The target was a DUF1465 family protein from Novosphingobium.

Target sequence: MATPASINPRIIEGLYSEALVLSDDVRTAFLASGTADRDDSADDARVALSCEALRTTTRMMHAVAWLLNHRAFFAGDLSEFQLRRHGRLVDFPQGEPRHLALLDSGMRELVTATERFHARLKRLDNGWRERERGAPSAVARLRERLAQQVGG

Starting binder sequence: MSEAERFFRALAELLKILVDFIERNILPHATEEQRERAREILERAKEAYKRGDFSALIREFSELSEYLSSI

Predicted starting complex, target first:
């Protein structure tokens, strides 16, 4: 039987691999910025970089925690009850616009990529939780029957 | 080595980078009270990391990010 089409072991493993790559990109970019940004950068730019580095890393940690919980669930190491209770992906703030304006374009693109990745996981998590709280099975079936009649 | 151990090693590098950024770029401009508060949060984060408590580490980083954005 199909769960909401968005979450299965294959999808989770792919997202986990993507999260590790993205996290490594974050580490590499901020390391390079730290070494290049010695004493000549404006204080505002250095503060912006530092704040967004922290926010971005924390955003990715939330994402990875969510993925690890789902991997544990599919491996049989975490029950569905435990996943439902402890596996929620919390909303997380976007980067501060004033800080983002001070970052170079490559860094800004990377921060944005992490925001999109987190949002993608959030959509999957919301779909999962709606299924658990009373899936719209009757409405969904009616829509499917109407769609079949129209397409048919 | 487990994927969790590999992840935590990469996280250790990020933690070092973040501590360096905060100490070099933010704290010199903070009041003594603000520096003390930030360091308390950082110490709790380091302890969470040492004991492998990923949930606590995330909570401490989230608190720090919010606090430093308010300065």
């Amino acid at each position: 039987m199909a769960t909401p089409a968005s979450i299965n072991p294959r999808i989770i493993e792919g997202l986990y691999s993507e999260a590790l790559v993205l996290s490594d990109d974050v580490r590499t970019a901020f390391l390079a910025s730290g070494t290049a940004d010695r004493d000549d950068s404006a204080d505002d730019a250095r503060v912006a970089l530092s704040c967004e580095a922290l926010r971005t890393t924390t955003r990715m940690m939330h994402a990875v925690a969510w993925l690890l919980n789902h991997r544990a669930f599919f491996a049989g190491d975490l029950s569905e009850f435990q996943l439902r209770r402890h596996g929620r992906l919390v909303d997380f703030p976007q980067g501060e616009p004033r800080h983002l304006a001070l970052l170079d374009s490559g860094m800004r693109e990377l921060v944005t990529a992490t925001e999109r990745f987190h949002a993608r996981l959030k959509r999957l998590d919301n779909g999962w939780r709606e299924r658990e709280r009373g899936a719209p099975s009757a409405v969904a079936r009616l829509r499917e029957r109407l769609a079949q009649q129209v397409g048919g | 080595m487990s994927e969790a151990e590999r992840f935590f090693r990469a996280l250790a590098e990020l933690l070092k980078i973040l501590v360096d950024f905060i100490e070099r770029n933010i704290l010199p401009h903070a009041t003594e009270e603000q520096r003390e508060r930030a360091r308390e949060i950082l110490e709790r984060a380091k302890e969470a990391y040492k004991r492998g408590d990923f949930s606590a580490l995330i909570r401490e980083f989230s608190e720090l990010s919010e606090y430093l954005s308010s300065i």

All structures and effects on binding described here came from computation rather than experiment.

The first mutant of the binder was Phe7→Trp + Phe54→Val + Leu57→Phe. Phe7 had rested on target Leu20 and Val64, Phe54 on target Met61 and Ala65, and Leu57 on the same methionine. The combination was predicted to destabilize the complex severely. No reliable pose emerged, perhaps because resizing three nonpolar side chains spoiled their joint fit.

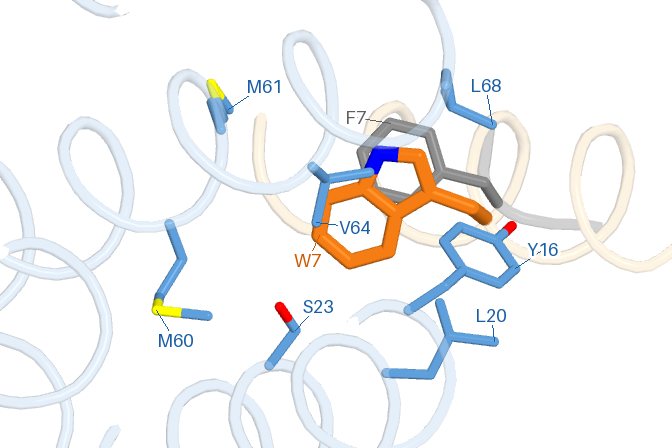
Phe7→Trp near target Leu20, Met61 and Val64, with the old side chain gray, the new one orange and target residues blue. Each close-up shows one of several predicted models, with close polar atoms joined by dashes; the text counts only contacts that most of the models share.

Glu13→Leu + Ile17→Leu + Ile58→Leu altered a salt bridge to target Arg27 and packing against target Leu31, Met61 and His62. By the model, this mutant was far less likely to bind. It could not be placed with confidence, so the lost charge and the altered branching both remained possible causes.

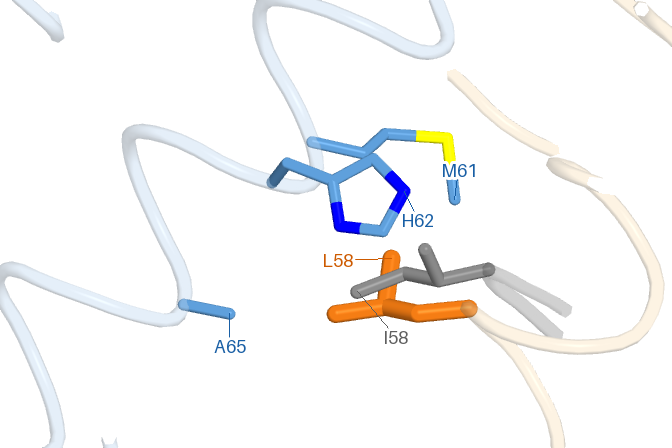
Ile58→Leu beside target Met61, His62 and Ala65.

In Leu57→Ala + Ser69→Asn, the original leucine had touched target Met61 and the serine had hydrogen-bonded to target Arg55. A large destabilization was predicted. Asn69 kept the bond, but Ala57 made no lasting contact, and binder Glu13 and Asn25 lost interactions elsewhere. Removing nonpolar cover from the methionine may have shifted the binder.

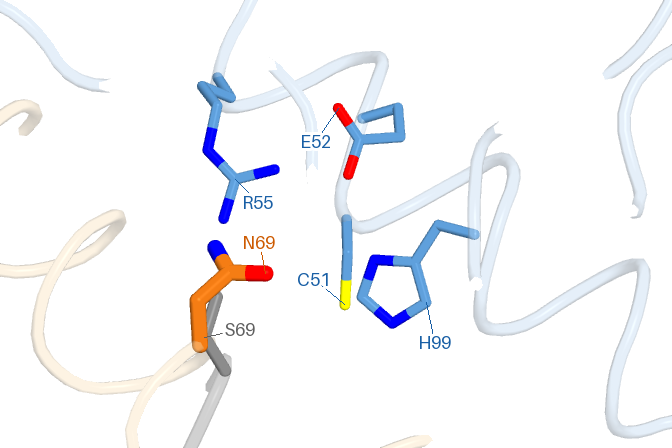
Ser69→Asn near target Cys51, Glu52 and Arg55.

Glu3→Pro + Ile17→Lys replaced two residues of the first helix. Glu3 had lain against target Tyr16 and paired with target Arg71, while Ile17 met target Leu31. The model judged this mutant less likely to bind. Pro3 only grazed the tyrosine, and Lys17 still reached the leucine, but the Glu13 salt bridge disappeared. A positive charge close to target Arg27 was one plausible cost.

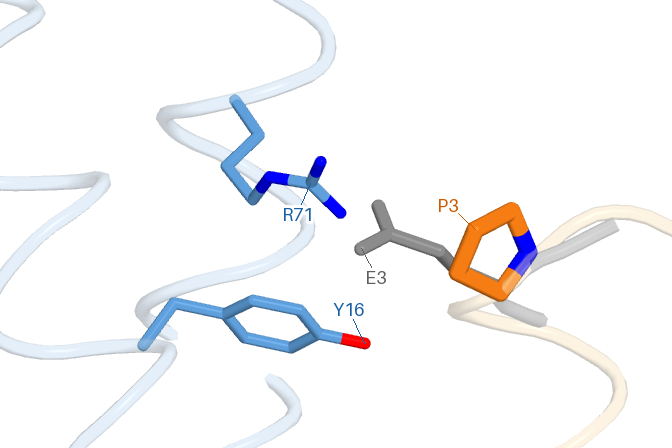
Glu3→Pro with target Tyr16 and Arg71.

Glu3→Asp + Ser62→Ala shortened the partner of target Arg71 and removed a hydroxyl bonded to target His62. The pair was predicted to destabilize the complex greatly. With no trustworthy pose, there were no contacts to explain so large an effect from such modest replacements.

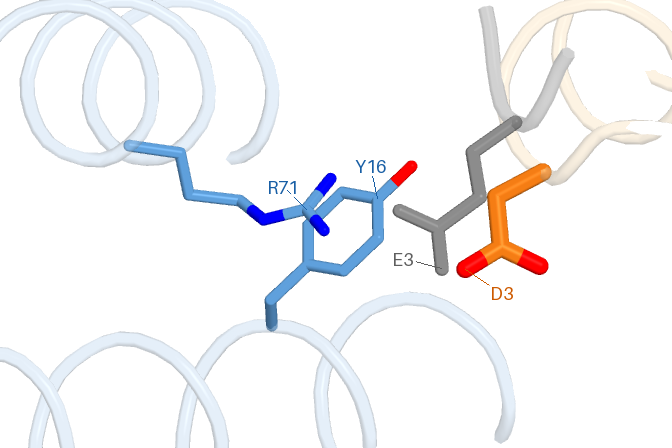
Glu3→Asp, laid onto the earlier design's pose, with target Tyr16 and Arg71.

Phe7→Met + Ser65→Thr changed the ring lying on target Leu20 and Val64 and the serine adjoining target Leu54. Binding became much less likely in the model, which again found no dependable pose. Since tryptophan had also appeared in an unfavorable mutant, position 7 may have required the particular shape of phenylalanine.

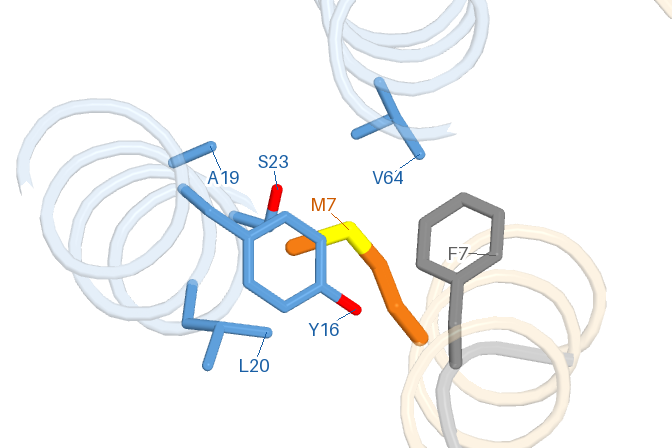
Phe7→Met among target Tyr16, Leu20, Ser23 and Val64.

Leu11→Pro + Ile26→Leu + His29→Gly involved residues that had packed on target Met61, packed on target Ser50 and brushed target Asp43, respectively. The predicted result was a much less stable complex. Leu26 reached target Val47 and Cys51 as well as Ser50, but Pro11 left the methionine and Gly29 had no persistent partner. Proline and glycine both tend to weaken helices, which probably outweighed the added packing.

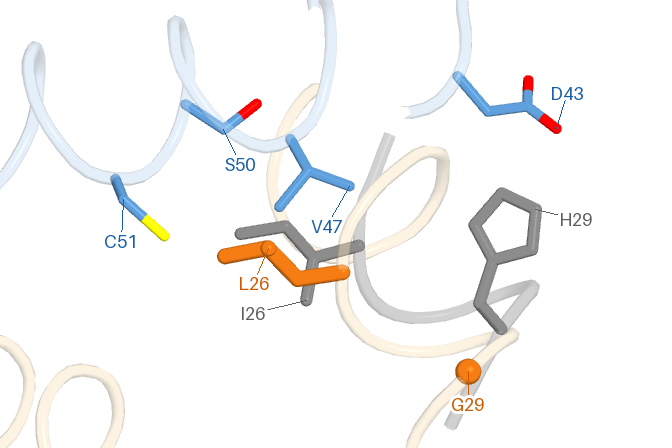
Ile26→Leu and His29→Gly near target Asp43, Val47, Ser50 and Cys51.

Glu3→Arg + Ile17→Ala reversed the charge facing target Arg71 and trimmed the side chain on target Leu31. This mutant was less likely to bind, by the model. Arg3 lay against target Leu20 with its charge near Arg71, and Ala17 scarcely reached Leu31. Repulsion and lost packing could each have contributed.

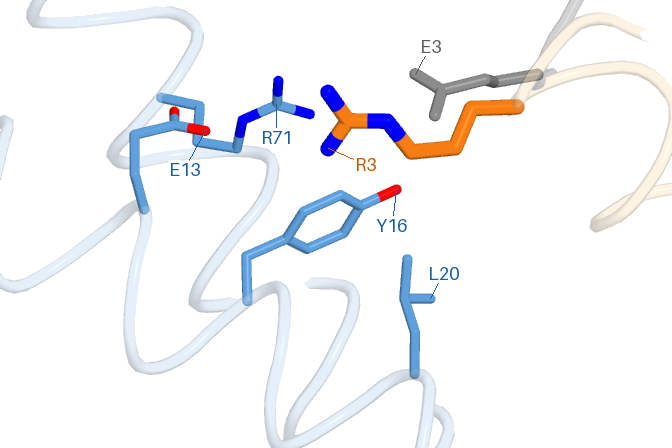
Glu3→Arg, with the old binder laid onto the new pose, near target Tyr16, Leu20 and Arg71.

Ile17→Glu + Glu60→Ala combined a replacement at the contact with target Leu31 and one at a position without a regular target partner. Together they were predicted to destabilize the complex strongly. Glu17 stayed on the leucine and Ala60 remained free, while binder Glu13 lost its salt bridge and binder Phe61 lost target Leu54 and Thr58. A carboxylate probably suited the nonpolar patch poorly. The starting sequence was still the working design.

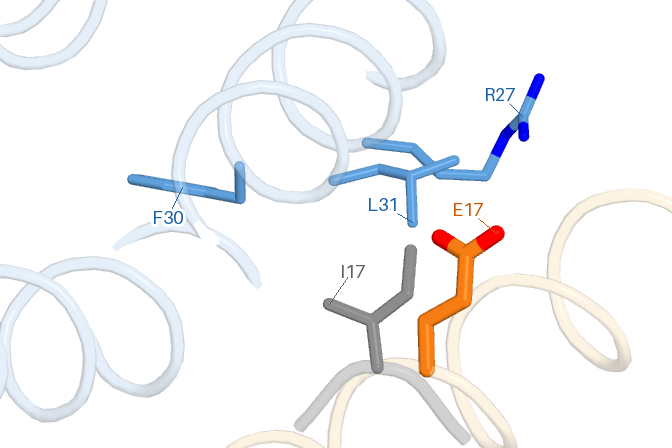
Ile17→Glu beside target Arg27, Phe30 and Leu31.

Glu3→Ala + Leu14→Met + Phe21→Leu spanned much of the first helix. Glu3 had engaged target Tyr16 and Arg71, Leu14 target Arg27 and Thr57, and Phe21 target Phe30, Gly34, Leu49, Ser50 and Ala53. The mutant was predicted to stabilize the complex and became the working design. Ala3 packed on Tyr16 and bonded to it through the backbone, and Met14 kept the leucine's partners. Leu21 retained only Ser50 but gained a backbone hydrogen bond to it, while binder Phe61 reached target Thr57. Smaller side chains may have let the helix settle better, although no single replacement could be credited. The Arg71 salt bridge was evidently dispensable in this setting.

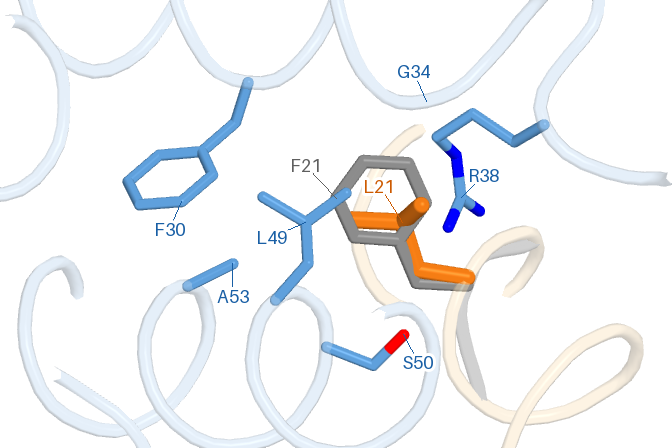
Phe21→Leu among target Phe30, Gly34, Leu49, Ser50 and Ala53.

In Arg24→Tyr + Leu64→Phe, the arginine had bonded to the backbone of target Gly34, despite lying near target Arg38, and the leucine had packed on target Leu54. The model found binding far less likely than for the working design. Tyr24 had no stable partner. Phe64 kept Leu54, but binder His29 and Phe61 lost target Asp43 and Thr57, respectively. The hydrogen bond may have been worth more than relief from repulsion, or the ring at position 64 may have crowded its neighbors.

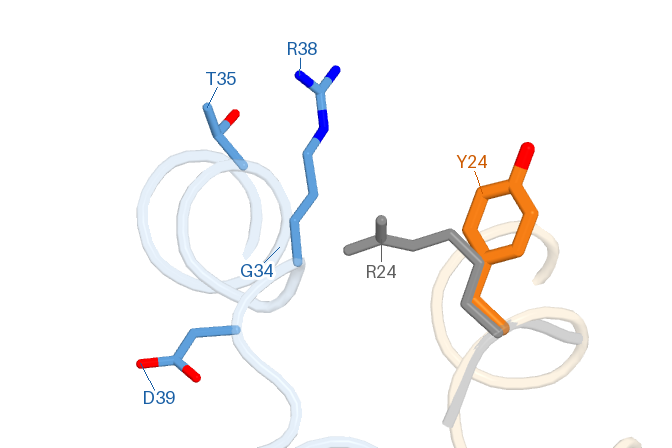
Arg24→Tyr near target Gly34, Thr35, Arg38 and Asp39.

Ile26→Val + Ser62→Asp modified the packing on target Ser50 and the hydrogen bond to target His62. Predicted stability was essentially unchanged, and the mutant was not carried forward. Val26 made only marginal contact with the serine, while Asp62 preserved the bond. Either both replacements were nearly neutral or their effects canceled.

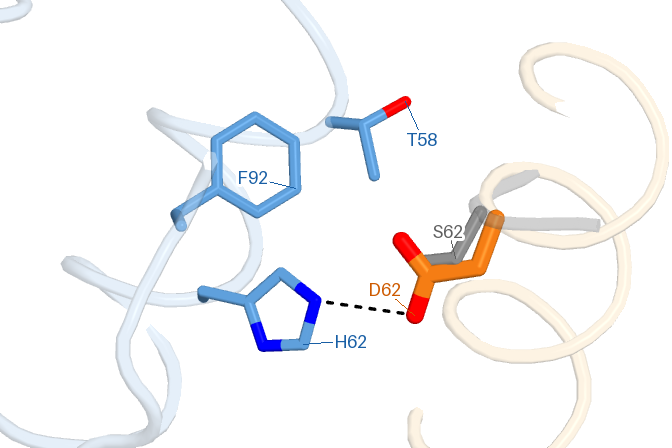
Ser62→Asp with target Thr58, His62 and Phe92.

Ala10→Ile + Ser62→Asp paired the same replacement opposite target His62 with enlargement of an alanine that had hardly reached target Arg27. This mutant was more likely to bind, by the model, and was adopted as the working design. Ile10 packed on target Ser23, Asp24 and Arg27, and Asp62 both bonded to and lay against the histidine. Binder Arg6, Phe7 and Met14 gained contacts, although Ser69 lost its bond to target Arg55. Given the preceding neutral result with Asp62, the likelier source of the gain was isoleucine filling space that alanine had left open.

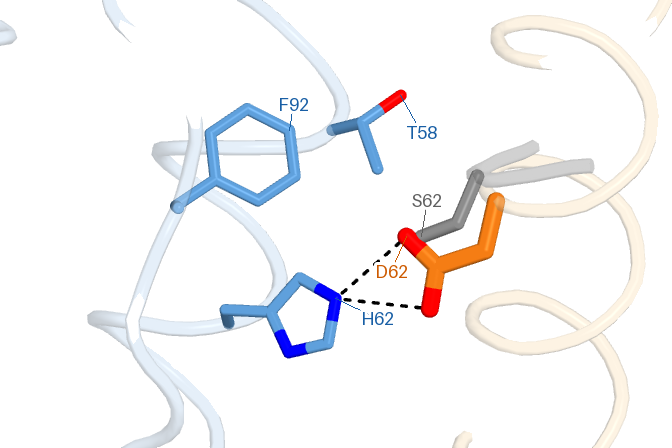
Ser62→Asp shown against target Thr58, His62 and Phe92.

Asp20→His + Leu57→Ile + Phe61→Ile came next. Asp20 had skimmed target Gly34, Leu57 had touched target Met61, and Phe61 had covered target Leu54, Thr57, Thr58 and Met61. The replacements were predicted to destabilize the complex. His20 and Ile57 matched their predecessors' contacts, but Ile61 lost Leu54 and Thr57, suggesting that this broad surface needed the span of an aromatic ring.

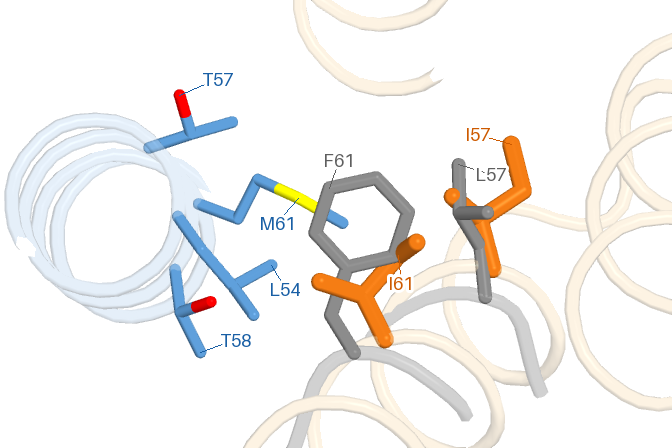
Phe61→Ile and Leu57→Ile facing target Leu54, Thr57, Thr58 and Met61.

In Phe7→Met + Ile22→Arg + Leu64→Ile, the phenylalanine had by then contacted target Leu20, Ser23, Met61 and Val64. Leu64 had rested on target Leu54, which Ile22 touched only lightly. The modelled likelihood of binding fell sharply, and no credible pose was obtained. Loss of the ring was again a suspect, as was a charge introduced beside the target leucine.

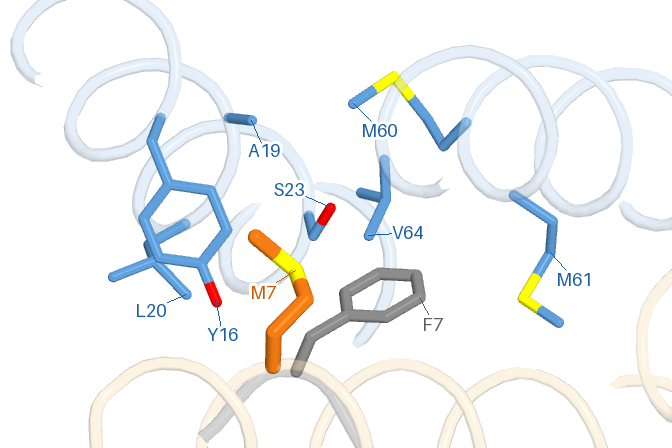
Phe7→Met among target Leu20, Ser23, Met61 and Val64.

Ala38→Ile + Glu60→Ile + Ser65→Asn changed two residues without sustained target contacts and the serine next to target Leu54. Stabilization of the complex was predicted, and the mutant became the working design. Asn65 kept Leu54 and added hydrogen bonds to target Thr58 and the backbone of target Arg55. Binder Ile26 gained target Val47, while Asp62 lost its packing on target His62 but kept the bond. The amide, reaching farther than serine or threonine, offered the most direct explanation, although the two isoleucines, still away from the target, might have helped the binder's fold.

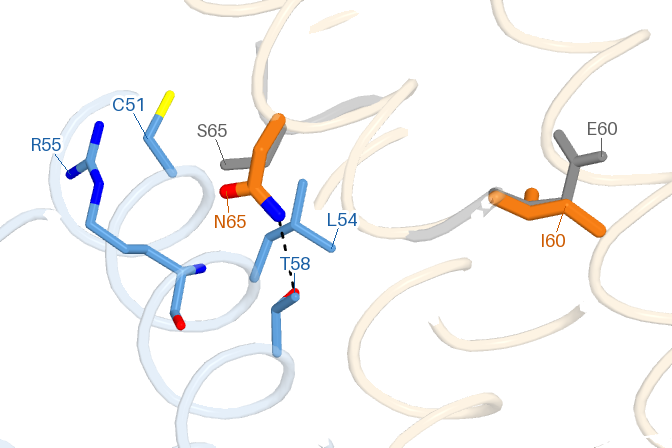
Ser65→Asn and Glu60→Ile near target Leu54, Arg55 and Thr58.

This was the best design overall, with a confidently modelled interface and a far greater predicted likelihood of binding than the start. It carried Glu3→Ala + Ala10→Ile + Leu14→Met + Phe21→Leu + Ala38→Ile + Glu60→Ile + Ser62→Asp + Ser65→Asn.

Final binder sequence: MSAAERFFRILAEMLKILVDLIERNILPHATEEQRERIREILERAKEAYKRGDFSALIRIFDELNEYLSSI

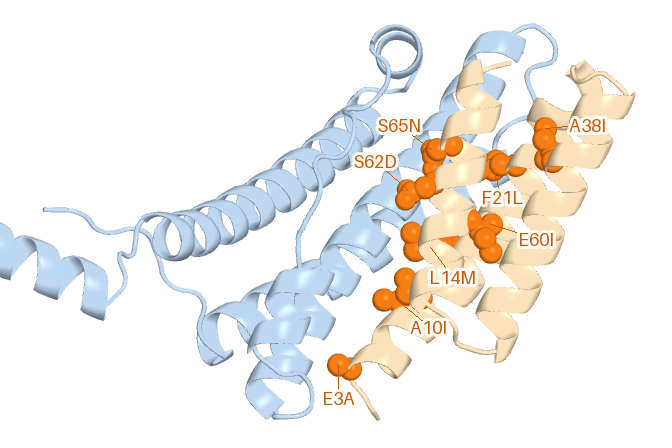
The final complex, with the target pale blue, the binder pale orange and side chains that differ from the start as orange spheres.

For this target, the predictions favored a nonpolar face formed by the binder's first and third helices. Phenylalanines at binder positions 7, 54 and 61, together with Leu11, Leu57 and Ile58, surrounded target Met61. Binder Ile10, Met14 and Ile17 lay along target Arg27, and Leu18 and Leu64 covered target Leu54. Alanine at position 3 and leucine at 21 suited sites where the backbone could form hydrogen bonds. Polar side chains served at the margins, where binder Arg24, Asn25, Asp62 and Asn65 bonded to target Gly34, Ser50, His62 and Thr58, respectively.

The predictions disfavored mutants that gave up phenylalanine at binder positions 7, 54 or 61, charged or shortened position 17, cut back Leu57, placed arginine opposite target Arg71, or put proline or glycine in the first helix. Even conservative exchanges within the nonpolar face often appeared in unfavorable mutants. Because replacements were always made in combination, each of these preferences remained an inference.